The target is a phytocyanin domain-containing protein from the Closterium peracerosum-strigosum-littorale complex.

Target sequence: MSLHRQTLLLCLTALALAAPLTAQAKTYYVGGGLKLTKRGTWSKKNLNPWGVGFQKRWSAPAEIKTGDQLVFIWNTKANVYQYNGGDEGDYDACLKNSERGTMLAPTSLFGRYTYKAEESCVTLFFASTVGCKKGLKFKTSVAC

Starting minibinder sequence: MKKIISADIDIKREGDDFIVKIRVKDKEVTFKVSPNKIKNLPPEEQEKIALKILKEAILVILYLFEPKGGYSIKIKNFKIELD

In silico complex, binder last:
Amino acid sequence: MSLHRQTLLLCLTALALAAPLTAQAKTYYVGGGLKLTKRGTWSKKNLNPWGVGFQKRWSAPAEIKTGDQLVFIWNTKANVYQYNGGDEGDYDACLKNSERGTMLAPTSLFGRYTYKAEESCVTLFFASTVGCKKGLKFKTSVAC
Amino acid sequence: MKKIISADIDIKREGDDFIVKIRVKDKEVTFKVSPNKIKNLPPEEQEKIALKILKEAILVILYLFEPKGGYSIKIKNFKIELD
Repeated sequence: MSLHRQTLLLCLTALALAAPLTAQAKTYYVGGGLKLTKRGTWSKKNLNPWGVGFQKRWSAPAEIKTGDQLVFIWNTKANVYQYNGGDEGDYDACLKNSERGTMLAPTSLFGRYTYKAEESCVTLFFASTVGCKKGLKFKTSVAC
Repeated sequence: MKKIISADIDIKREGDDFIVKIRVKDKEVTFKVSPNKIKNLPPEEQEKIALKILKEAILVILYLFEPKGGYSIKIKNFKIELD
């Protein structure tokens, strides 16, 4: 064994040990995702893309961590809209107020959008303004 | 700059089922679509089945491809035999 190999291992080990307890970033597919069957084919049995009924067999996590990602994938008309953190009333009522929220992805017949949680200690309020009153919305908290 | 996702979609009928094969670059996925009834359907119902298969194929493509930034999907060889 060369001294350089052992030195590199110690440096990599020391860097890993000195690193804070970092949670690995987690990816949540909103509504669930495709599952690979034992036969090597994809199953759509539990797939509920971003659309009315997306929570039929999927529940939003109560809490996510900074750095986690939420992936919205849809093939029915939808958008991705985020209400401001202080506007739970607007979220509850599905109000279309452009001053009090942000259109993260525009209305389209299909699409994919990834949201990365960057701010801790907040509640995130998501909806598609197309379908919000039919339940196409959810909220989740970002851990402190 | 938009990126183009080029996909080949091959659909083969096996009895009352459609076997859908999607190729994107070096990835290939196969899945099955099983409509309740496909024989002697009016043209309008045949079009609904084709649209359903297309919508499901697009969903699979969007799941398999994780673009950074904007993208467009280009579909090649989309053909369905309904007889």

All structures and binding effects described here are computed predictions, not experimental measurements.

Design 1 makes the substitution N36D and is predicted to leave binding essentially unchanged. Binder position 36 lies in a loop and has no stable contact with the target as either Asn or Asp, so the new negative charge has no evident partner. The starting sequence remains the working design.

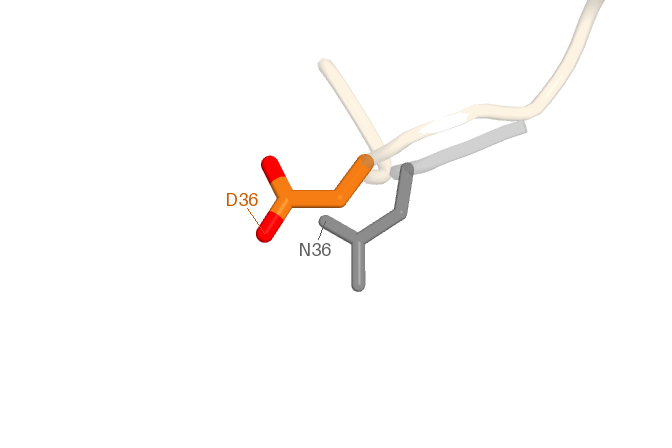
N36D, with the old binder overlaid on the new pose, the old side chain in gray and the new one in orange; target residues, blue in the close-ups, are too distant to appear here. Each close-up shows one of several predicted models, with close polar atoms joined by dashes; the discussion ignores those that don't recur across predictions.

Design 2, E56Y/L59M, is predicted to diminish binding. Both positions are on binder helix 1, where Glu56 forms a salt bridge with target Lys44 and Leu59 rests against target Leu47, Pro49, Ile73 and Asn75. Tyrosine removes the charge, and methionine replaces a branched side chain with a more flexible one. The variant cannot be placed reliably on the target, so its contacts and each substitution's share of the loss are unknown. Neither is kept.

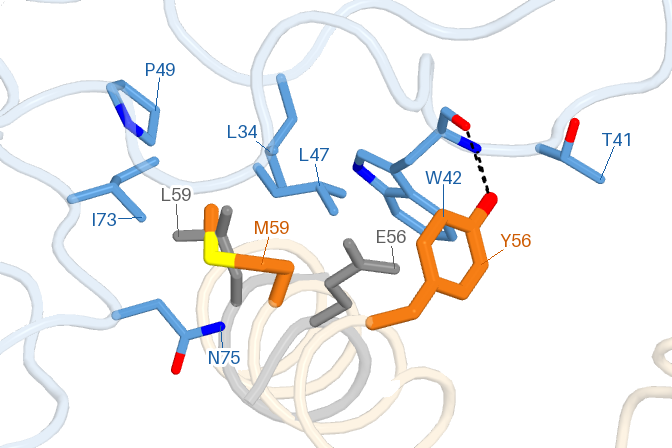
E56Y/L59M with target Leu34, Thr41, Trp42, Leu47, Pro49, Ile73 and Asn75.

With E66I, design 3 has diminished predicted binding. Glu66, in the binder loop after helix 1, lies against target Arg112 and forms a salt bridge with it. Isoleucine cannot pair with that charge, and its branched shape may also suit the loop poorly. No dependable bound arrangement emerges to distinguish these possibilities, and Glu66 stays.

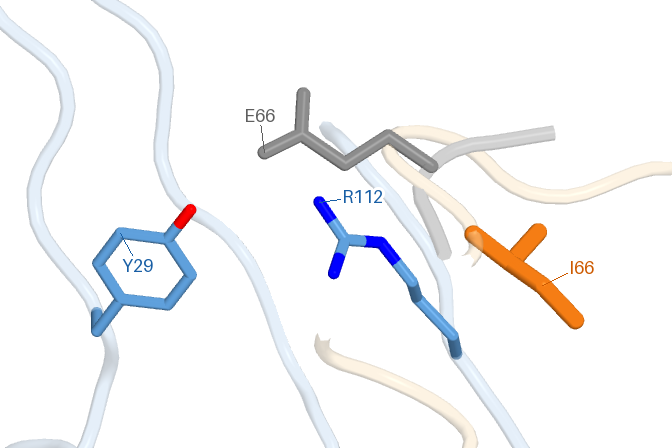
E66I, overlaid on the earlier design's pose, with target Tyr29 and Arg112.

Design 4 introduces K68E/G69P, which is predicted to boost binding. Neither of these binder loop positions holds a steady contact with the target before or after. Binder Glu66 actually loses its salt bridge to target Arg112, and binder Tyr71 loses its hydrogen bond to that residue's backbone, so the contacts do not explain the gain. Proline may stiffen the loop, or the charge reversal may help, but the two effects are not separated. This becomes the working design.

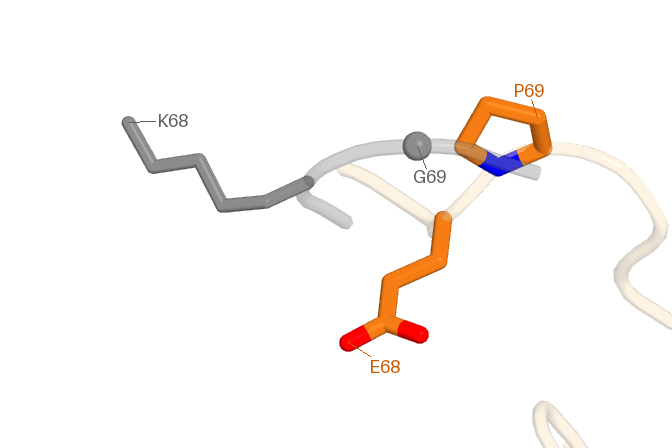
K68E/G69P, with no target residue near enough to be drawn.

In design 5, E66P/I73L is predicted to boost binding greatly. Pro66 keeps the loop against target Arg112 without needing a charge. On binder strand 4, Leu73 packs against target Phe110, which the isoleucine only grazed. The binder also shifts on the target: its strand 3 residue Phe31 gains contact with target Gly40 and Trp42, and its Val33 with Trp42. Meanwhile binder Leu64 leaves Trp42, and binder Phe65 loses a backbone hydrogen bond to Arg112. Better packing around the two target aromatic rings plausibly drives the gain, though neither substitution can be credited alone. Both enter the working design.

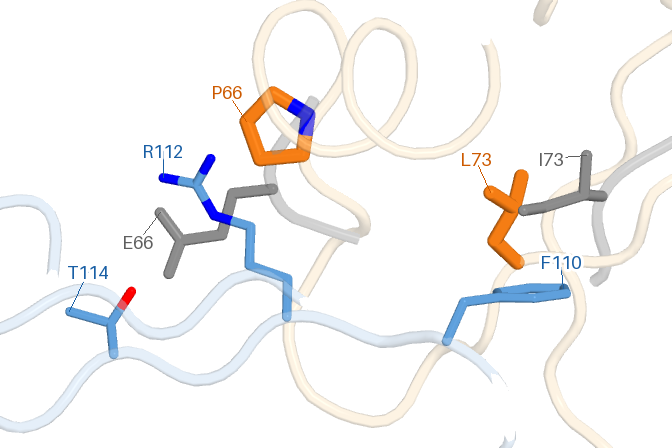
E66P/I73L with target Phe110, Arg112 and Thr114.

A57Y/I58L, in design 6, sharply diminishes predicted binding. On helix 1, Tyr57 presses against target Trp42, which alanine only brushed, while Leu58 meets target Phe110 as isoleucine did. Around them, binder Phe31 loses target Gly40 and binder Val33 loses Trp42. Binder Glu56 gives up a hydrogen bond to Trp42 and gains a salt bridge with target Lys44. The bulky tyrosine may displace its neighbors from the tryptophan, although Leu58 could contribute. The pair is dropped.

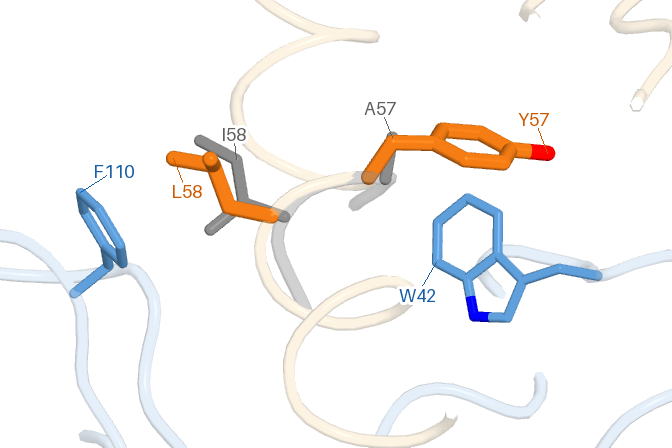
A57Y/I58L with target Trp42 and Phe110.

Design 7 carries K55E/E56D and is expected to diminish binding. Binder position 55 hydrogen-bonds to target Asn75 through its backbone, and this survives the charge reversal. Asp56 still touches target Trp42 and Leu47 and adds a salt bridge with Lys44, but it lacks the hydrogen bond that the longer glutamate makes to Trp42. That bond may be worth more than an exposed ion pair, though the charge at position 55 is also a possible cause. The working design is unchanged.

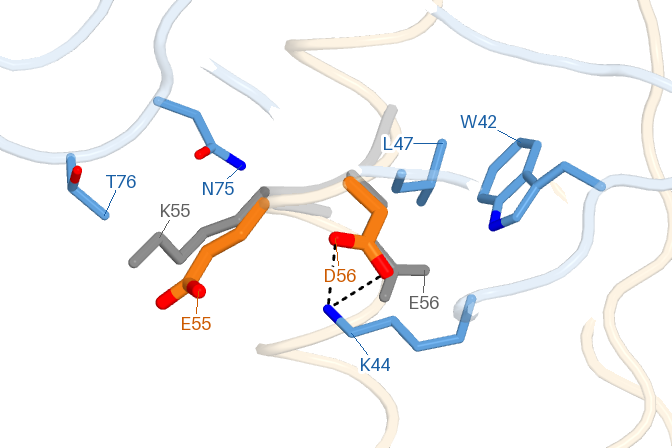
K55E/E56D with target Trp42, Lys44, Leu47, Asn75 and Thr76.

Design 8 has the single substitution V33L, and predicted binding is greatly diminished. Leucine on strand 3 still packs against target Trp42, as valine does, but binder Glu56 loses its hydrogen bond to that residue. The extra length may disturb how the ring sits between the binder's strand and helix, and valine is also generally better suited to a strand. Val33 is retained.

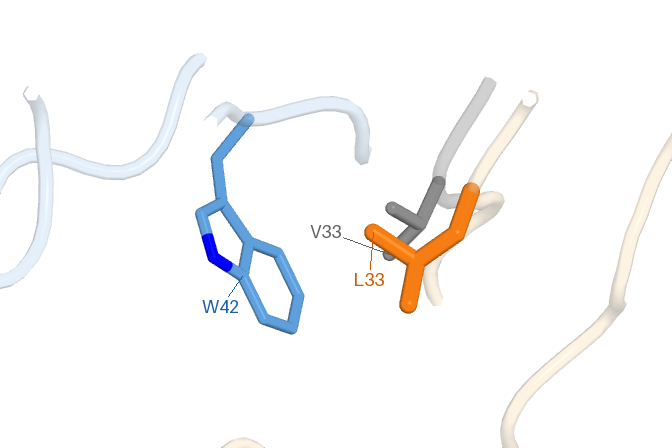
V33L with target Trp42.

Design 9 takes E56Y on its own, which is predicted to diminish binding severely. Tyrosine preserves contact with target Trp42 and Leu47 but does not reproduce glutamate's hydrogen bond to Trp42. With only one residue changed, this is more direct evidence that the position needs a well-placed hydrogen-bond acceptor as well as packing, although the ring's bulk may also count against it. Glu56 stays.

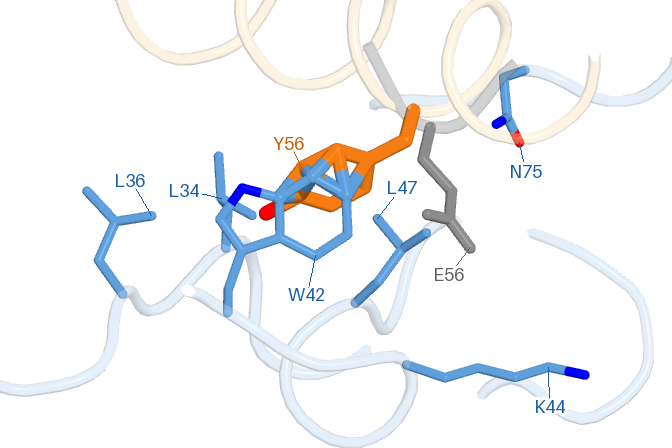
E56Y with target Leu34, Leu36, Trp42, Lys44, Leu47 and Asn75.

For design 10, Y63F/L73I, the prediction is much diminished binding. Phe63 on helix 1 contacts target Tyr29, Leu34 and Ile73 just as the tyrosine does, so the contacts show no clear cost of removing the hydroxyl. Returning binder position 73 to isoleucine leaves it only skimming target Phe110. This agrees with design 5 in suggesting that leucine's shape reaches the ring better, but both comparisons include a second substitution. Neither change is adopted.

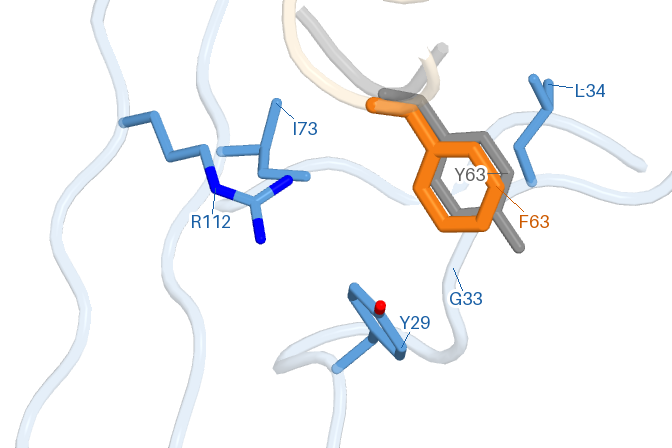
Y63F with target Tyr29, Gly33, Leu34, Ile73 and Arg112.

Design 11 makes L59Y and is predicted to boost binding. Leucine at this helix 1 position touches target Pro49, Ile73, Trp74 and Asn75. Tyrosine gives up Trp74, keeps the others and extends to Gly33, Leu47 and Asn48, forming a hydrogen bond to the Asn48 backbone. A broad ring tipped with a hydroxyl appears well matched to this patch, which offers both nonpolar surface and accessible backbone. Tyr59 joins the working design.

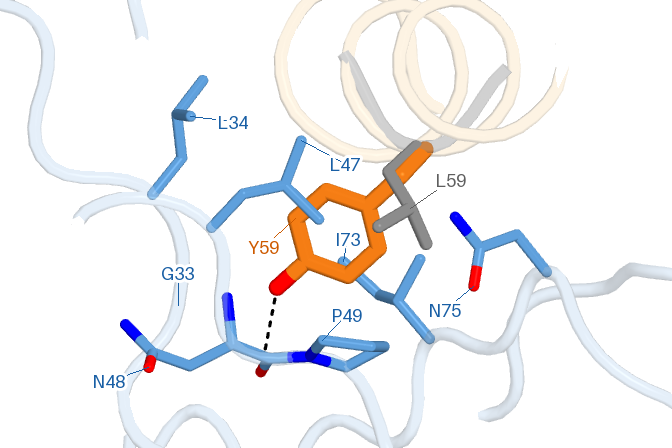
L59Y with target Gly33, Leu34, Leu47, Asn48, Pro49, Ile73 and Asn75.

V33F, in design 12, is predicted to diminish binding. Despite its size, phenylalanine makes only glancing contact with target Trp42, where valine packs well. Elsewhere, binder Ile75 loses target Phe110, while binder Lys55 gains packing against target Asn75. Together with V33L, this suggests that position 33 is best filled by a compact side chain. Valine is kept.

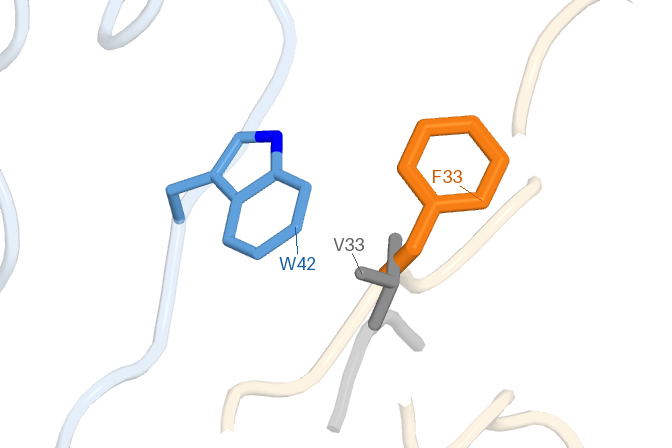
V33F with target Trp42.

Design 13 combines K2F/Y59L and shows diminished binding in the prediction. Binder position 2, in a loop, makes no lasting target contact as either residue. Leu59 regains target Trp74 but loses Gly33, Leu47 and Asn48, including the backbone hydrogen bond, and binder Tyr63 also loses Gly33. Since this reverses design 11, the missing tyrosine is the likelier cause. The working design stands.

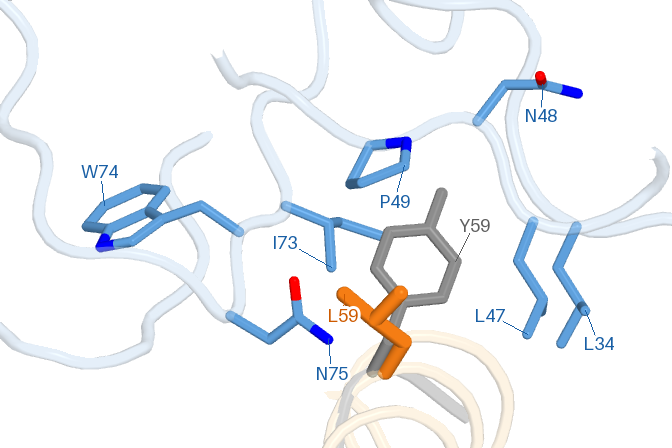
Y59L with target Leu34, Leu47, Asn48, Pro49, Ile73, Trp74 and Asn75.

Design 14, Y59L/L64E, is predicted to diminish binding substantially. Leu59 holds on to target Leu47 here but again lacks Gly33 and the hydrogen bond to Asn48. At binder position 64 on helix 1, leucine has no stable target contact, whereas glutamate lies against target Leu36. Placing a charge beside this nonpolar side chain may add to the cost of losing tyrosine. Both substitutions are discarded.

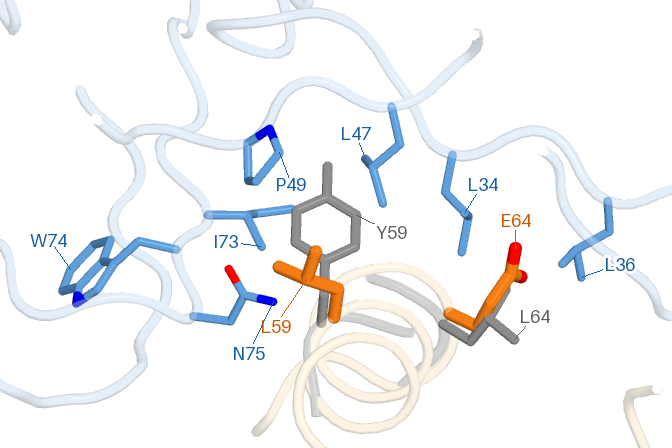
Y59L/L64E with target Leu34, Leu36, Leu47, Pro49, Ile73, Trp74 and Asn75.

Y59L/F65N gives design 15 a large predicted drop in binding. Leu59 once more fails to reach target Gly33 and Asn48. Binder Ile75 also loses target Phe110, while binder Lys55 gains packing on target Asn75. Loop position 65 has no persistent target contact as Phe or Asn, so any effect there is probably indirect, perhaps through the binder's own packing. This pair is not carried forward.

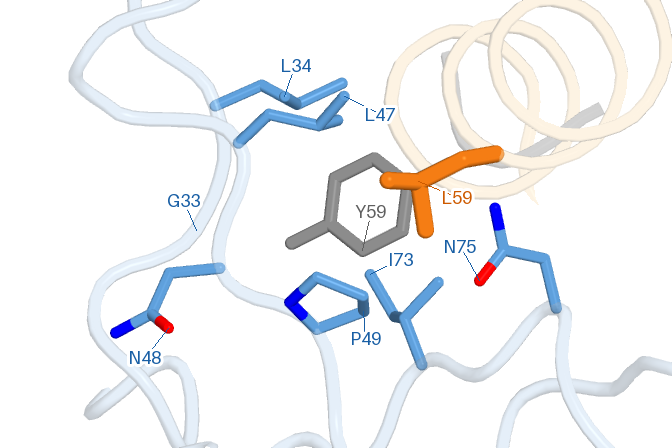
Y59L with target Gly33, Leu34, Leu47, Asn48, Pro49, Ile73 and Asn75.

Design 16 makes K32M, with no appreciable change in predicted binding. Lysine and methionine at this strand 3 position both only graze target Thr41, so removing the charge seems to matter little. Binder Phe31 loses contact with target Leu36 without an evident penalty. Lys32 is retained.

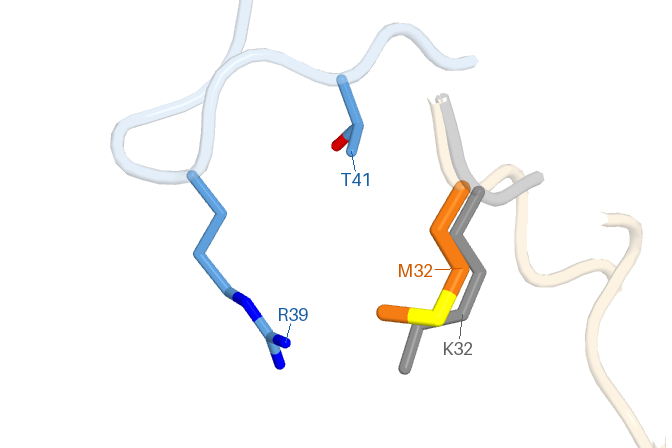
K32M with target Arg39 and Thr41.

The best design overall is design 11, which carries L59Y/E66P/K68E/G69P/I73L. It is predicted to bind far better than the starting sequence, and its interface is modelled with confidence.

Final sequence: MKKIISADIDIKREGDDFIVKIRVKDKEVTFKVSPNKIKNLPPEEQEKIALKILKEAIYVILYLFPPEPGYSLKIKNFKIELD

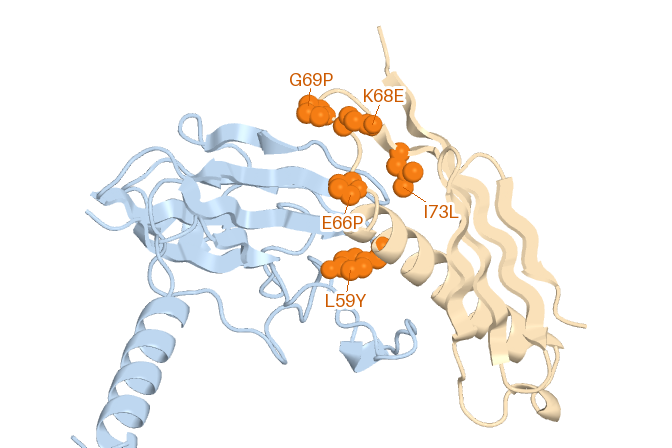
The whole final complex, with the target in pale blue, the binder in pale orange and side chains that differ from the start as orange spheres.

The predictions favor a binder that packs closely around target Trp42 and Phe110 and covers the surface between them. At Trp42, they favor compact Val33 and a hydrogen bond from Glu56, supported by binder Phe31 and Val60. At Phe110, they favor aliphatic side chains: binder Ile58, Leu62 and Ile75, with leucine apparently preferable to isoleucine at 73. In between, Tyr59 supplies a ring and a hydrogen bond to the target Asn48 backbone, while Tyr63 covers target Tyr29, Gly33, Leu34 and Ile73. The backbones of binder Lys55 and Leu62 hydrogen-bond to target Asn75 and Arg112, respectively. The loop containing Pro66, Glu68 and Pro69 is also favored, although these residues all arrived in paired substitutions.

The predictions argue against larger side chains at binder position 33, tyrosine at 56, isoleucine at 66 and a return to leucine at 59. Less certainly, because other substitutions accompany them, they disfavor bulk at 57, aspartate at 56, a charge at 64 and a small polar residue at 65. Salt bridges to target Lys44 or Arg112 do not appear necessary, and the predictions give no support for gaining one at the expense of the fit around Trp42.